Side-chain swaps in a minibinder against a TlpA family disulfide reductase

The starting design is a 64-residue minibinder that lays its first strand against loops of the target, a TlpA family protein disulfide reductase from Acidobacteriota. All structures and effects on binding here are a model's predictions, not measurements.

Target sequence: MFALIAIYFIGSCGISNGPSTLNPSSREQDGVEQGERERGTQIGQMAPDFELEKVGGGKVSLSDLRGKPAVLVFWTAWCPSCKEEAKHVNKLATEFEPKGVNIVGINIGEGDARISQGIKEFGIRYTVLKDKDTSVARRYKVIGTPTVVFLDRRGIVRYFGNELPKNYAEILDEALKN

Starting design: SPRREYVIYIFAIIGISEEQALRRAKRIAKRKGIKEKDYDISIKRVPAGLLQWYLVYFREKKKQ

Co-folded model of the target and the binder:
Amino acid sequence: MFALIAIYFIGSCGISNGPSTLNPSSREQDGVEQGERERGTQIGQMAPDFELEKVGGGKVSLSDLRGKPAVLVFWTAWCPSCKEEAKHVNKLATEFEPKGVNIVGINIGEGDARISQGIKEFGIRYTVLKDKDTSVARRYKVIGTPTVVFLDRRGIVRYFGNELPKNYAEILDEALKN
Amino acid sequence: SPRREYVIYIFAIIGISEEQALRRAKRIAKRKGIKEKDYDISIKRVPAGLLQWYLVYFREKKKQ
């Protein structure tokens, strides 16, 4: 019934009737980037979506962070390396939050009491979100903690690793200019 | 003359098996410039939460 069937038939290729190959430019149209763009954690990809409960009340989503660069730090309260990394992230937050960078810790799979204990023990001074069912860590393909992700103002991944990169100031300064 | 502190790296890793967790920890160590041959490696399952967690220890070998 419907023209929609023709769209599904195009699954093999909807533009094959162009002259040969055609306008190569028509293959990479930017007009398809929005909600149809595949999300991921490789440099240049739009970061996976989330909406998480914040320690202290309220919720924060990826869209709430857009407009400013963001640093995401996946952690657990029992992870030894996370305690050391939190010191470095605190220093980064002191320098870059005033410049308009969002700094956000994402706790993986722990309950409120354990998270609160970890915040106190690690001296965390930045926003912490609760990934209690671990679904956001899975979407971000986190394989260990800490995992650090830098996003630019559009939510595009600019760094993904297991520690703050040595050139973090350069990355964030560039993200602030765009 | 033991003024040195032997280095221990500890990686908190998610994996479906010890074998996968070990491979992931070694990959992270390599990216951080940690030379695997200089360390004794051990692994322990962590009974925590919904994910399968492991702690992978890289303990600096003593000099002969």

On that strand, binder I10, A12 and I14 form backbone hydrogen bonds with target S81, T145 and I143, respectively. I10 also rests against target P80, A12 against W78 and C79, and I14 against V142 and I143. From the binder's first helix, R24 and I28 meet target I143, I28 also reaches N162, and K32 forms a salt bridge with E163. Binder loop residues L50 and L51 lie against target D133 and T134, respectively. On the third strand, W53 contacts target T76, W78, I108 and T145, while L55 adds to the cover of W78.

The first candidate, A12->G + L55->A, is expected to be a much weaker binder than the start, which remains the incumbent, or best design so far. Both original strand residues contact target W78, and the model cannot reliably place the trimmed binder. Less nonpolar surface against the tryptophan is a plausible cause, as is the flexibility glycine brings to a strand hydrogen bonded to target T145.

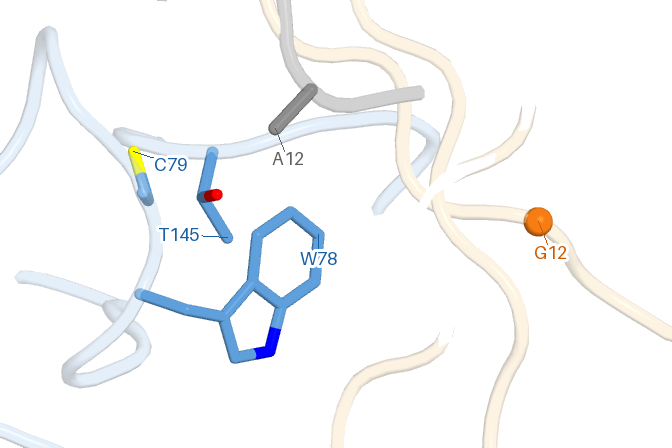
A12->G beside target W78, C79 and T145, with the old side chain in gray, the new in orange and target residues in blue. These views use one predicted model apiece and draw its polar contacts as dashes; a bond that most other predictions lack is treated as absent in the text.

With L50->K + L51->Y + L55->I, the design is far less likely to bind, by the model. The three leucines contact target D133, T134 and W78, respectively, and no dependable arrangement emerges for their replacements. Lysine could in principle pair with D133, but any such benefit appears to be outweighed, perhaps by a poorer fit of tyrosine or isoleucine.

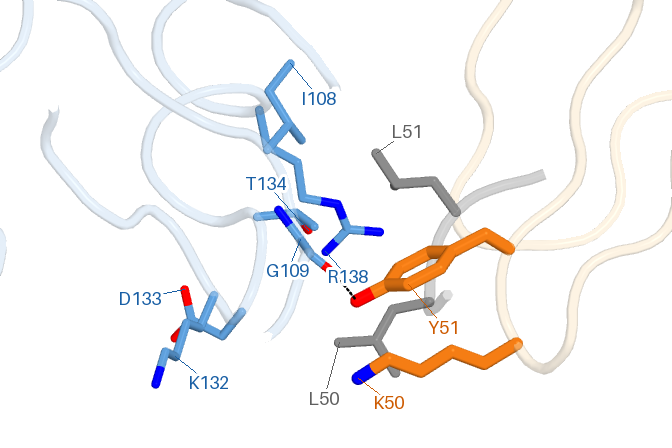
L51->Y and L50->K near target D133, T134 and R138.

I13->F + R24->E + V46->M is expected to give a far weaker binder. In the incumbent, strand residue I13 grazes target I143 and G144, helix residue R24 leans on I143, and loop residue V46 just reaches W78. The candidate has no well-defined position on the target. Crowding by phenylalanine or loss of arginine's long side chain could each disturb the fit around I143.

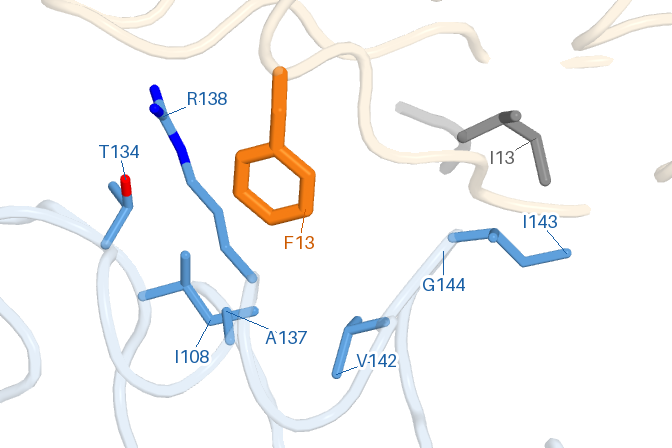
I13->F with target V142, I143 and G144.

The candidate S1->G + A12->T + L50->P is expected to be a stronger binder and becomes the incumbent. Binder T12 keeps alanine's contacts with target W78 and C79 and its backbone hydrogen bond to T145. P50 gives up target D133 for glancing contact with G109 and T134, while position 1 has no lasting contact before or after. Threonine's preference for strands may steady the interface, or proline may stiffen the loop, but their contributions cannot be separated.

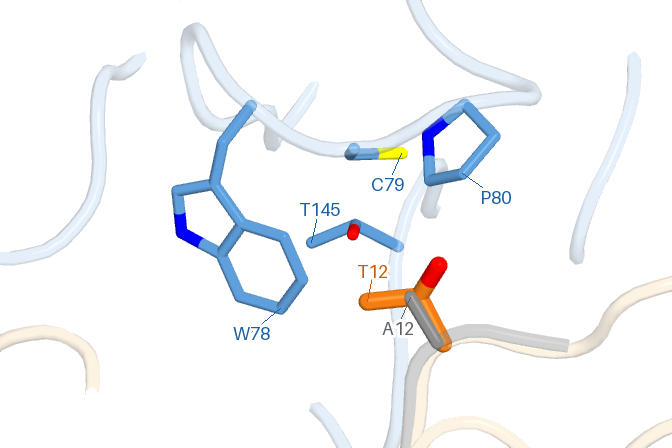
A12->T among target W78, C79, P80 and T145.

Applied to this new incumbent, I14->R + K32->R + P50->R makes binding much less likely, by the model. No convincing complex forms. Arginine at binder position 14 introduces charge where isoleucine meets the nonpolar target V142 and I143, a likely mismatch. The candidate also alters the salt-bridge partner of target E163 and removes the loop proline, so the loss may have several sources.

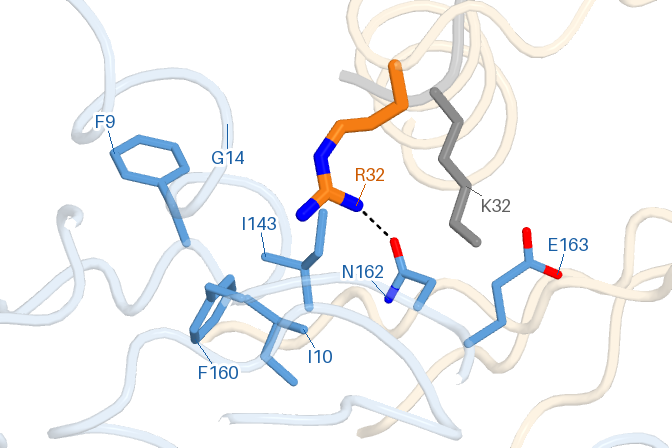
K32->R near target F160, N162 and E163.

R4->H + L51->Y yields what is expected to be a much weaker binder. Binder R4 lies in a loop with no persistent target contact, whereas L51 sits against target T134. The new residues cannot be placed with confidence. Tyrosine at 51 has now appeared in two poor candidates, suggesting that its ring fits badly, although other swaps accompany it both times.

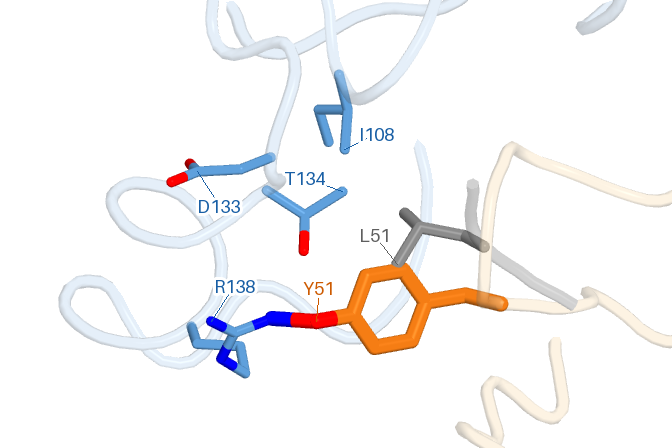
L51->Y alongside target I108, D133, T134 and R138.

For V46->A + A48->E + L51->I, the model finds binding far less likely. In the incumbent's loop, V46 and A48 both lie against target W78, and L51 against T134. The candidate's own contacts are unresolved. A smaller side chain and a new charge beside the tryptophan may erode its nonpolar cover, and isoleucine branches closer to the backbone than the leucine it replaces.

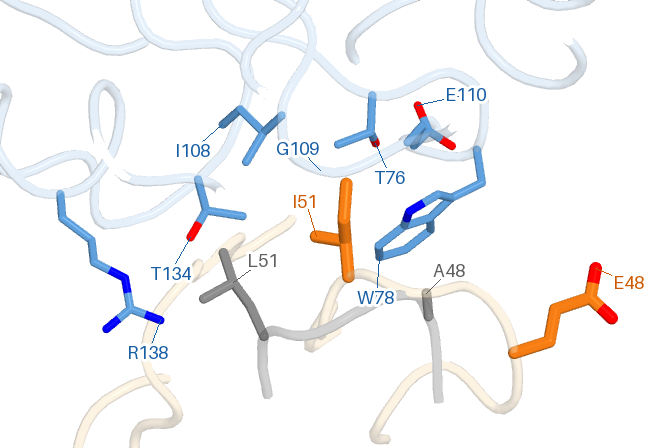
L51->I and A48->E with target W78, I108 and T134.

Y9->M + A48->Y leaves the design about as likely to bind, by the model, and the incumbent stays. Binder position 9, on the first strand, has no regular target partner in either form. Y48 contacts target W78 just as alanine does, so this loop site seems to have room for a large ring without an evident gain from it.

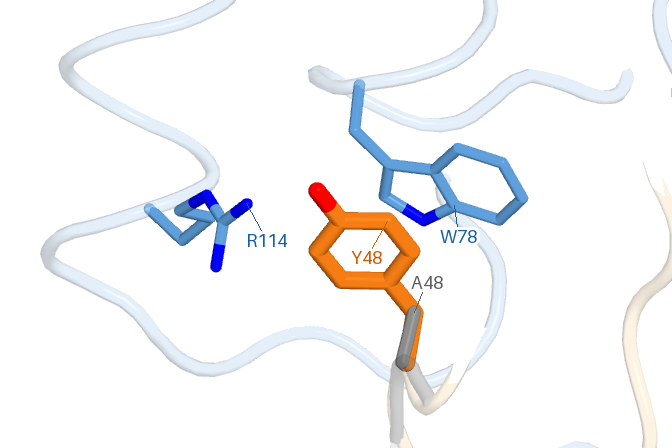
A48->Y near target W78 and R114.

The swaps R4->Y + E5->D + I10->V are expected to produce a far weaker binder. Of the residues replaced, only strand residue I10 engages the target consistently, through a backbone hydrogen bond to S81. The model finds no settled placement for the candidate. Valine has the same backbone groups, so that bond does not explain the result; the shorter side chain or the two loop changes may be responsible.

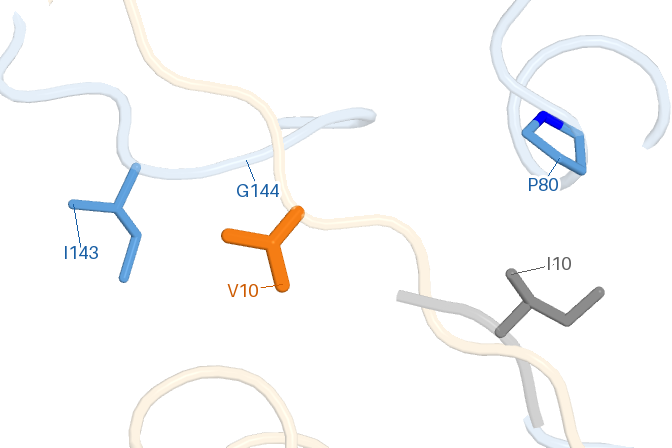
I10->V with target P80, I143 and G144.

A candidate carrying R4->H + K32->R is much less likely to bind, by the model. The incumbent's K32 forms a salt bridge with target E163, R4 has no fixed partner, and the altered binder's position is uncertain. Arginine retains the charge, so lysine's size or shape may matter. However, every candidate that changes R4 also fares badly, and an indirect role for that residue remains possible.

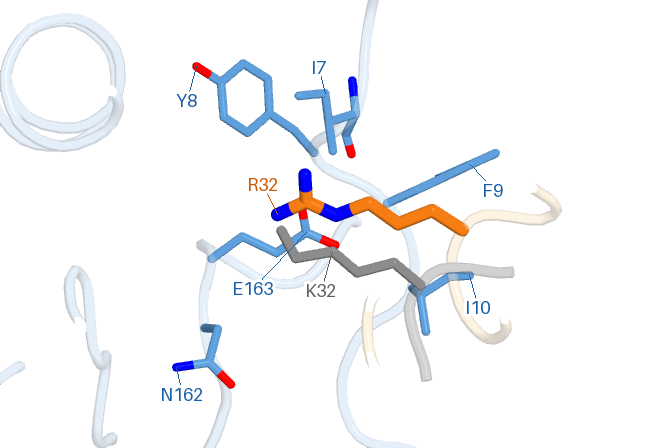
K32->R beside target N162 and E163.

R27->E + L51->E is expected to make a much weaker binder. Before the swaps, helix residue R27 brushes target I143 and loop residue L51 rests on T134; afterward, no reliable interface is predicted. Two carboxylates now occupy positions that faced uncharged side chains, where shedding their surrounding water would probably be costly.

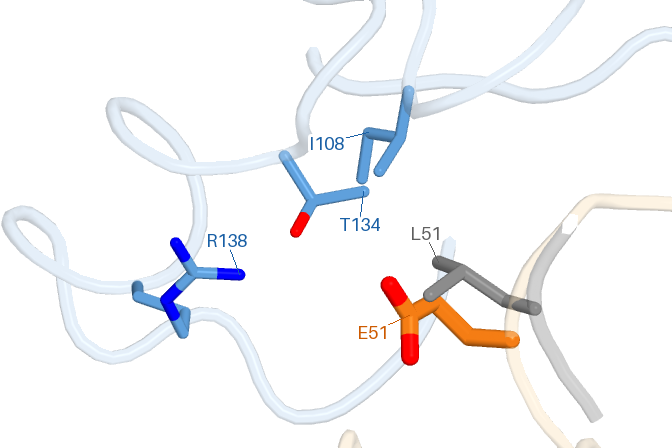
L51->E near target I108, T134 and R138.

With Y9->H + R31->V, the design is more likely to bind, by the model, and both swaps pass into the incumbent. Helix residue R31 only skims target N162, and V31 has no sustained contact, nor does strand position 9 in either form. The contacts do not explain the gain, which may arise within the binder's own fold.

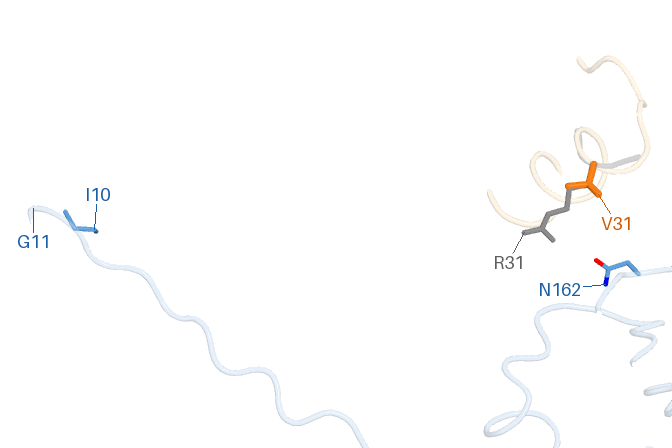
R31->V with target I10, G11 and N162.

Against that incumbent, I10->F + T12->A + V46->K is expected to be a far weaker binder. Binder I10 rests on target P80, but F10 only grazes S81. A12 keeps target W78 and the backbone bond to T145 while losing C79, and K46 still meets W78 as valine does. The unchanged binder L55 also loses contact with P80. Because alanine reaches C79 in the starting design, one reading is that the bulky phenylalanine unseats the binder from this part of the target.

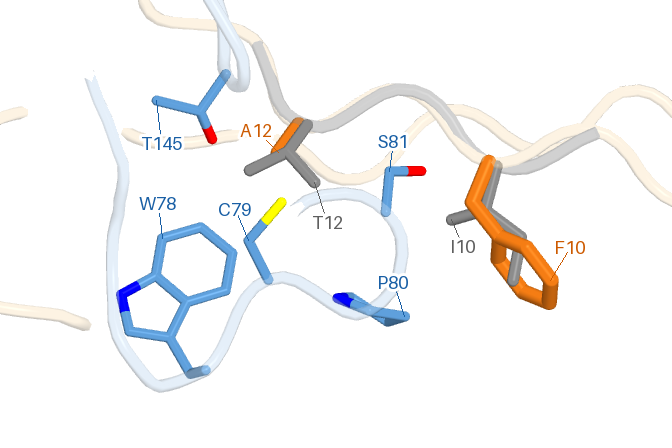
T12->A and I10->F among target W78, C79, P80, S81 and T145.

V7->P + Q20->L makes the design less likely to bind, by the model. Neither binder position, 7 in a loop or 20 in the first helix, holds a target contact before or after, so the contacts offer no explanation. Proline may constrain the backbone leading into the first strand.

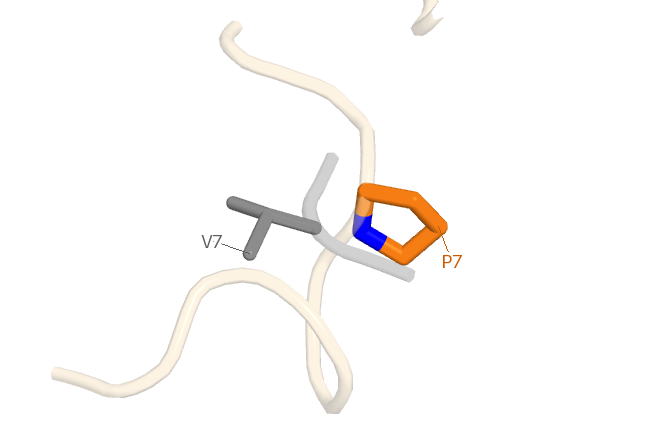
V7->P, with no target residue close enough to be drawn.

The candidate V46->I + P47->E + Q52->I is expected to bind about as strongly as the incumbent, which is retained. Binder I46 touches target W78 more lightly than valine does, and loop positions 47 and 52 remain without regular partners. The loop appears to tolerate a similar nonpolar residue at 46 together with larger changes away from the interface.

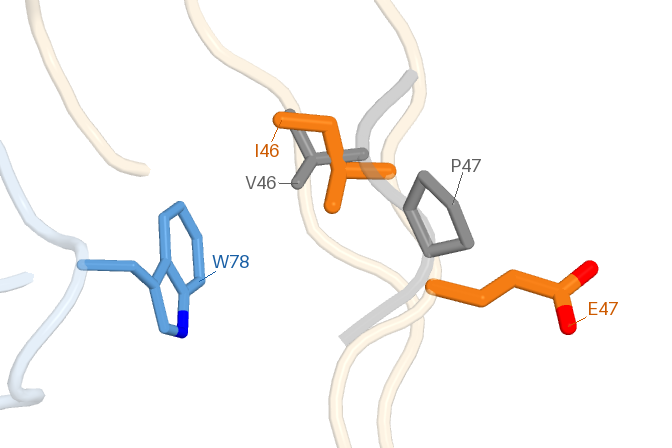
V46->I and P47->E beside target W78.

The best design overall carries S1->G + Y9->H + A12->T + R31->V + L50->P. It is expected to be a much stronger binder than the start, and its interface is predicted with confidence.

Final design: GPRREYVIHIFTIIGISEEQALRRAKRIAKVKGIKEKDYDISIKRVPAGPLQWYLVYFREKKKQ

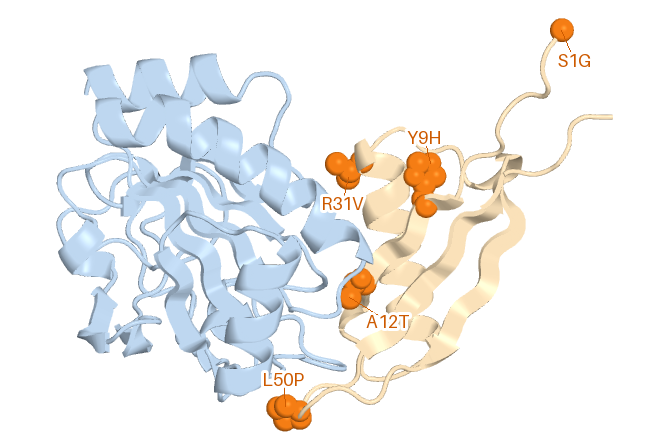
The whole final complex, with the target in pale blue, the binder in pale orange and side chains that differ from the start as orange spheres.

For this target, the predictions favor a binder strand that hydrogen bonds to the backbone of target T145 and I143 and carries branched, uncharged side chains: isoleucine at 10 against target P80, threonine at 12 against W78 and C79, and isoleucine at 14 against V142 and I143. They also favor nonpolar cover for target W78 from binder V46, A48, W53 and L55, with room for isoleucine at 46 or tyrosine at 48. Binder L51 meets target T134, while the helix places R24 and I28 against I143 and K32 beside E163. The case for W53 and I28 rests on contacts alone, since neither is swapped.

The predictions disfavor candidates that shrink binder positions 12 and 55 together, put charge at 14, place glutamate at 24 or 27, or replace I10, L51, K32 or R4, even with similar residues. Every swap is assessed in combination with others, so these warnings apply most firmly to the combinations and only tentatively to any single position.